The target was ATP synthase subunit delta from Chloroflexota.

Target sequence: MAQRVSGKRYAQAIFELALREEQLEPWSAQLEMASGILQDEEFSAFLKHAEVPVDQKIRSIGAVLGSLHPLVRNMIDVLVSRGLVDLLPDIREAYVELLDQHAGRQRVGVTSAVELDQPEVDRIAGFVAGLIQKEVVISTQVDESILGGVVIQIGDQLLDGSTRTRLEGLRNRLHSGELTLGS

Starting nanobody, numbered sequentially: QVQLQESGGGLVQAGGSLRLSCTASGRTFSISAMGWFRQAPGKEREFVATVLTYSGNPDYADSVKGRFTISRDNAKNTVYLQMNSLKPEDTAVYYCAAFSFYPALSYGNYDYWGQGTQVTVSS

All structures and binding outcomes here were computed and would need experimental confirmation.

## Variant 1: D59E

Introducing D59E was predicted to lower binding sharply. D59, in the binder's CDR2 loop, had rested against target M33 and L65 and hydrogen-bonded to the G66 and S67 backbone and the S67 side chain. The variant could not be placed reliably. Glutamate kept the charge, so its extra length may have spoiled the hydrogen-bond geometry.

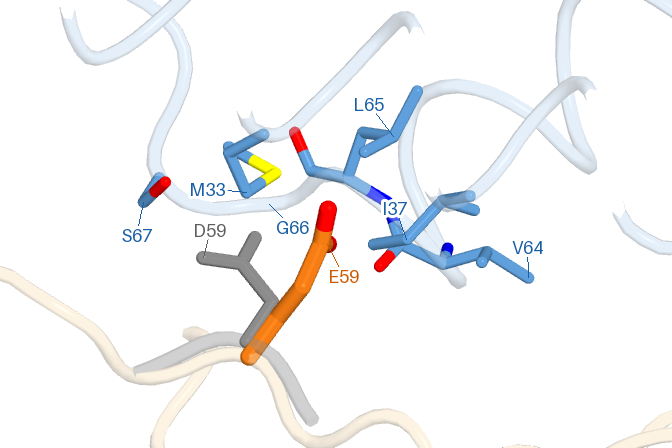
D59E overlaid on the earlier pose near target M33, G66 and S67, with the old side chain gray, the new one orange and target residues blue. Dashes in these pictures mark polar contacts in a single prediction; the text counts only contacts that most of the models share.

## Variant 2: Y102F

Against the working design, still the starting nanobody, Y102F ranked lower for predicted binding. This CDR3 tyrosine had made no consistent contact, whereas phenylalanine lay against target E42. That added contact did not explain the decline.

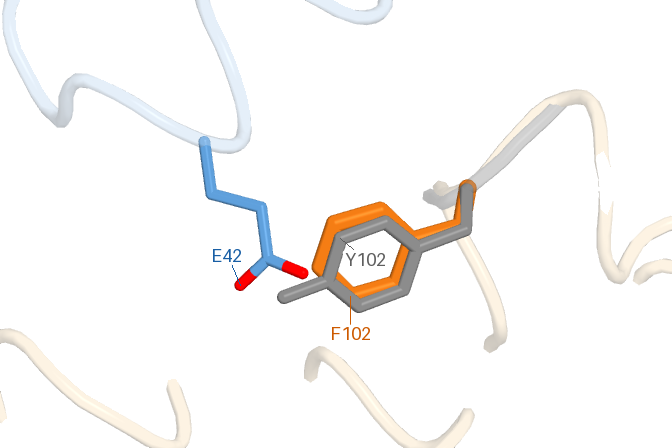
Y102F beside target E42.

## Variant 3: F99D

Carrying F99D, the nanobody was expected to bind far more weakly. F99 in CDR3 had covered target A63, and aspartate left the binding mode unresolved. Replacing a large nonpolar ring with a small charged group probably made this patch costly to bury.

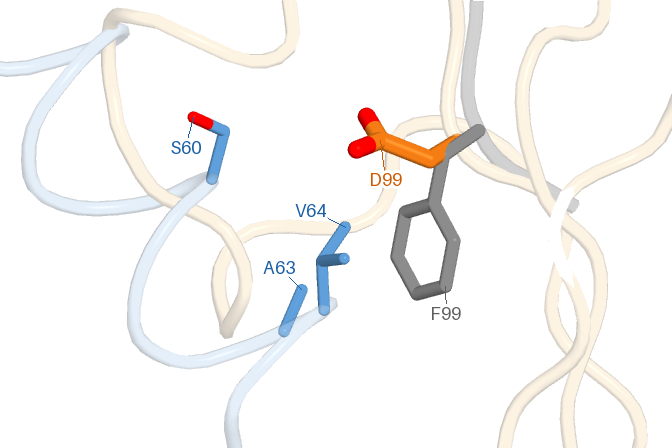
F99D overlaid on the earlier pose near target S60, A63 and V64.

## Variant 4: P58W

Predicted affinity was higher with P58W, which entered the working design. The CDR2 proline had grazed target I37, and tryptophan only brushed M33 and I37. Nearby, binder N57 gained contact with target I37, while binder T50 traded its hydrogen bond to the target V64 backbone for packing against that residue. The benefit may therefore have come from the loop settling differently.

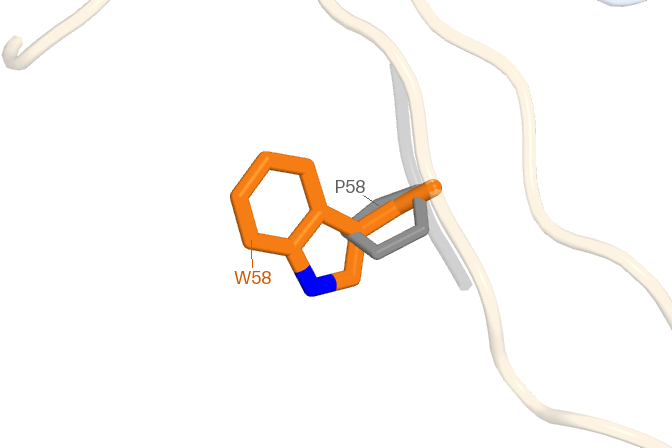
P58W, with no target residue close enough to draw.

## Variant 5: T50I and D59W

Introducing T50I and D59W in CDR2 greatly reduced computed binding. T50 had touched target V64, and D59 had hydrogen-bonded to target G66 and S67. No dependable pose emerged. Tryptophan could not mimic aspartate's hydrogen bonds, a plausible cause, although neither substitution was tested alone.

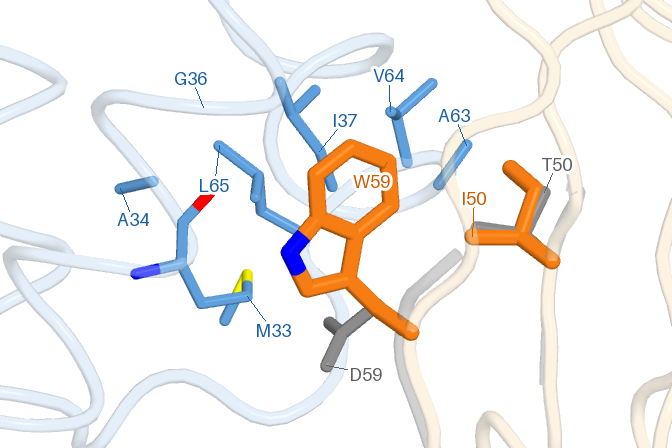
T50I and D59W overlaid on the earlier pose near target M33, I37 and V64.

## Variant 6: S32K and D59H

The S32K and D59H variant ranked far below the working design for predicted binding. It replaced a CDR1 serine that hydrogen-bonded to target E42, along with the aspartate holding target G66 and S67. Lysine might have suited the acidic E42, but the pose was too uncertain to tell, and the two effects could not be separated.

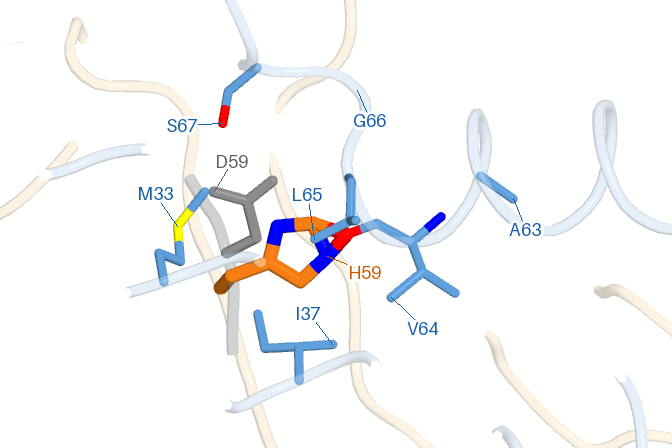
D59H near target M33, G66 and S67.

## Variant 7: F99N

With F99N, the nanobody was modelled as a much weaker binder. The ring that met target A63 was gone, and no convincing complex formed. Because neutral asparagine fared badly like aspartate, lost nonpolar bulk seemed a better explanation than charge alone.

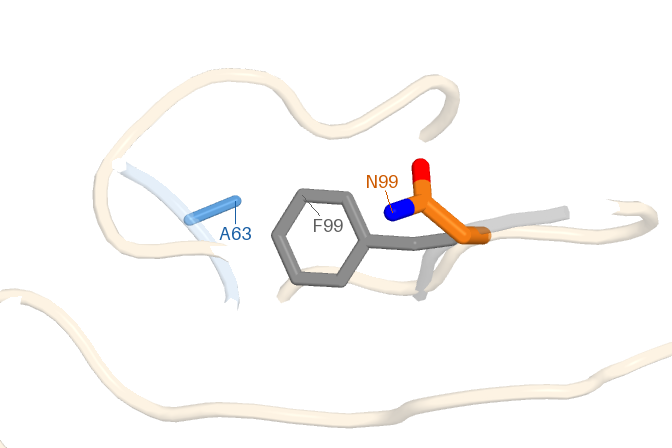
F99N overlaid on the earlier pose beside target A63.

## Variant 8: D111E

Computed affinity rose with D111E, and the substitution was kept. D111 in CDR3 had formed a salt bridge with target R59 in the starting nanobody but had no stable partner in the working design. Glutamate restored the bridge, perhaps through its longer reach.

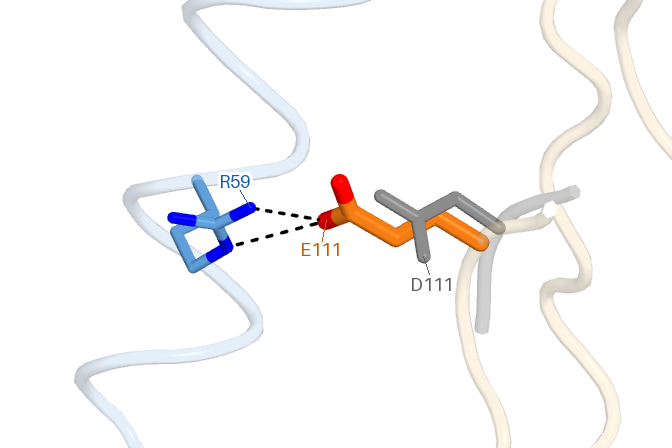
D111E beside target R59.

## Variant 9: T53L

Introducing T53L was predicted to weaken binding greatly. T53 in CDR2 had made no lasting contact, yet the variant adopted a different pose, with leucine just grazing target E16. The small polar threonine may have supported the loop's shape.

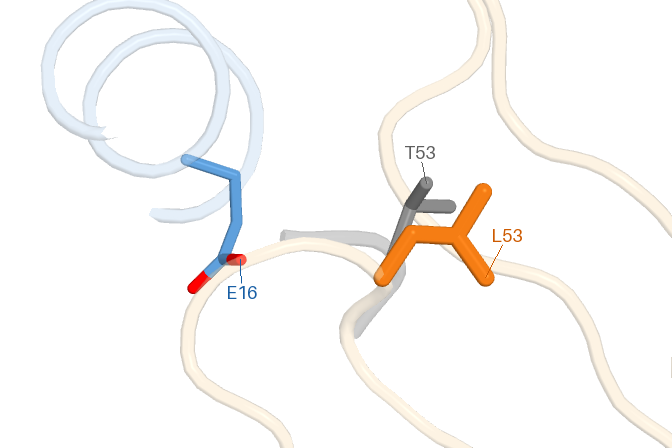
T53L near target E16, with the old binder overlaid on the new pose.

## Variant 10: S32H and F101L

Against the working design, S32H with F101L ranked far lower for modelled binding. S32 had only skimmed target E42, but F101 in CDR3 had nestled among target E42, F43, F46 and V64. The variant had no trustworthy pose. Leucine may have filled this aromatic patch poorly, though the histidine could also have contributed.

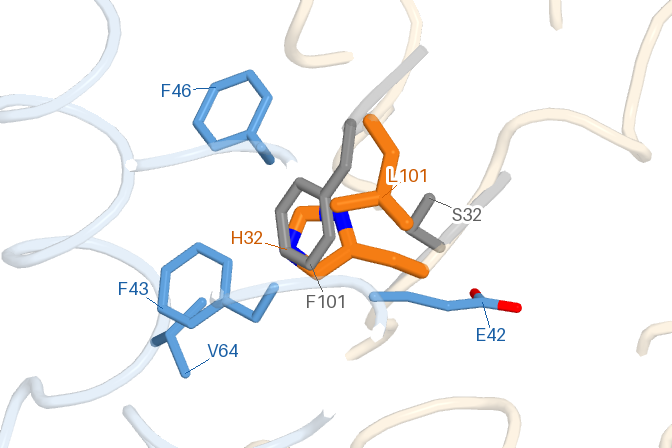
S32H and F101L with target E42, F43, F46 and V64.

## Variant 11: Y54R and N57L

Carrying Y54R and N57L, the nanobody was expected to bind more strongly, and both CDR2 substitutions joined the working design. Arginine preserved tyrosine's packing against target E42 and added a salt bridge to it. Leucine, like asparagine, touched target I37, but offered a better nonpolar match. Either or both could have produced the gain.

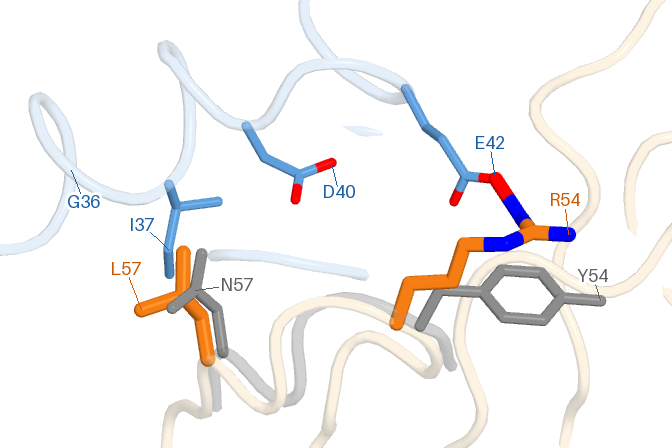
Y54R and N57L with target G36, I37, D40 and E42.

## Variant 12: D59L

Predicted affinity fell steeply with D59L. Leucine retained contact with target M33 and L65 and added I37, while binder S32 gained a hydrogen bond to target E42. However, the hydrogen bonds to target G66 and S67 disappeared. Together with the other replacements of D59, this suggested that extra packing could not make up for aspartate's precise polar fit.

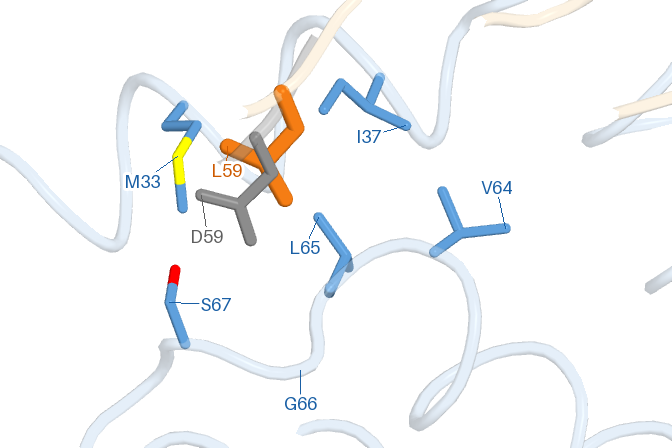
D59L near target M33, I37, L65, G66 and S67.

## Variant 13: F99R and S100G

Introducing F99R and S100G in CDR3 lowered computed binding drastically. F99 had leaned on target A63, and S100 had lightly touched target F46. The variant could not be positioned with confidence. Arginine again put a polar group at a nonpolar site, and glycine may have loosened the loop, but their separate effects were unknown.

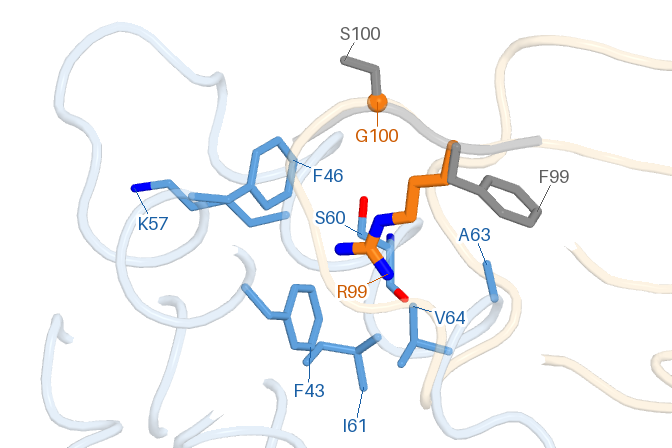
F99R and S100G overlaid on the earlier pose near target F46, A63 and V64.

## Variant 14: Y102F

Tried on the updated working design, Y102F ranked about equally for predicted binding. Y102 now lay against target E42 and hydrogen-bonded to it. Phenylalanine kept only the packing, while binder S32 gained a hydrogen bond to the same glutamate, possibly compensating. Tyrosine was retained. The contrast with variant 2 suggested that the effect depended on the surrounding sequence.

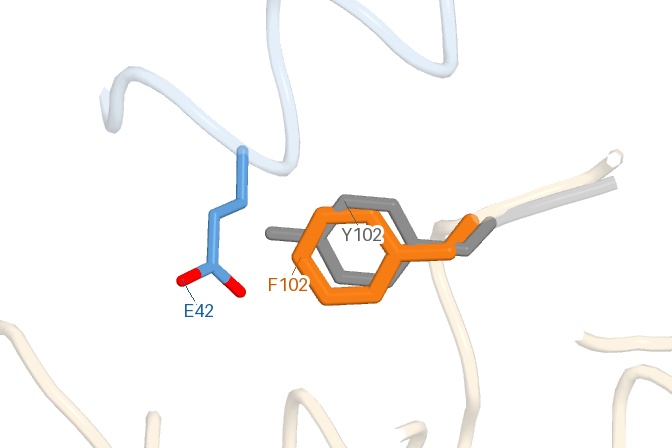
Y102F next to target E42.

## Variant 15: T50R

With T50R, the nanobody was predicted to be a weaker binder. Arginine still touched target V64, but its hydrogen bond went to the backbone of V64 instead of A63. Binder F99 gained contact with target S60 and V64, and binder S32 bonded to target E42. Meanwhile, the binder's framework F37 and F47 and its CDR3 Y110 lost packing against target A63, S67 and F46, respectively. Accommodating the long side chain may have cost more than it returned.

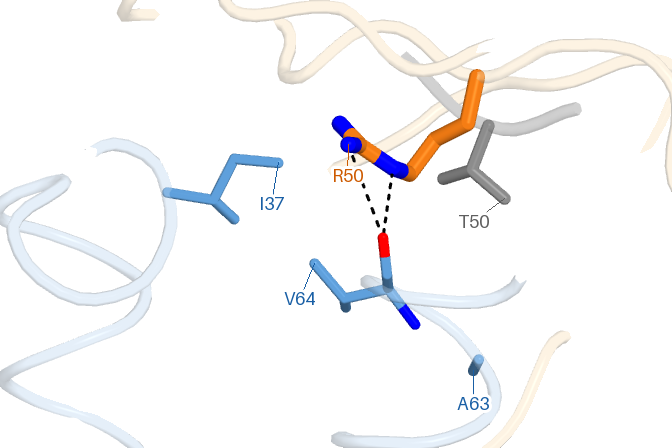
T50R near target I37, A63 and V64.

## Variant 16: E111D

Modelled affinity was similar after the reversal E111D, so glutamate stayed. Aspartate lost the salt bridge to target R59, while binder Y110 gained contact with target V52. Despite the gain in variant 8, the bridge appeared dispensable in this background.

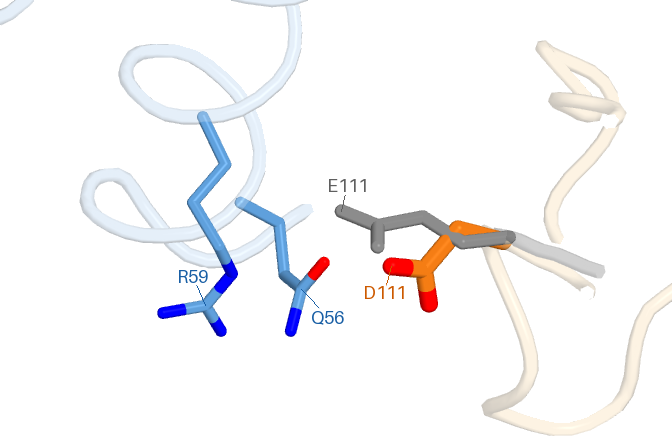
E111D near target Q56 and R59.

## The resulting design

The best design carried Y54R, N57L, P58W and D111E. It ranked far above the starting nanobody for predicted binding, and its interface was modelled with confidence.

Final sequence: QVQLQESGGGLVQAGGSLRLSCTASGRTFSISAMGWFRQAPGKEREFVATVLTRSGLWDYADSVKGRFTISRDNAKNTVYLQMNSLKPEDTAVYYCAAFSFYPALSYGNYEYWGQGTQVTVSS

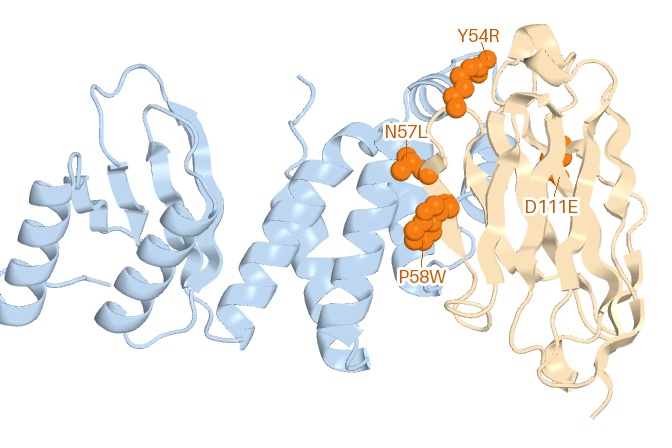
The final complex, with the target pale blue, the binder pale orange and the substituted side chains as orange spheres.

## What the predictions favored

The predictions favored aspartate at binder position 59, hydrogen-bonding to the target loop at G66 and S67, and phenylalanine at binder position 99 against target A63. Every variant that changed either fared far worse. Binder F101 also seemed worth preserving against target F43, F46 and V64, although it was only replaced as part of a pair.

Around this core, they favored binder R54 beside acidic target E42 together with binder L57 against nonpolar target I37, plus tryptophan at binder position 58. Late in the series, the binder tolerated tyrosine or phenylalanine at 102 and either acidic residue at 111, though tyrosine and glutamate had each been preferred earlier.

The binder changes to avoid were longer or nonpolar side chains at 59, polar or charged ones at 99, arginine at 50, and leucine at 53, where threonine appeared to matter even without steadily touching the target.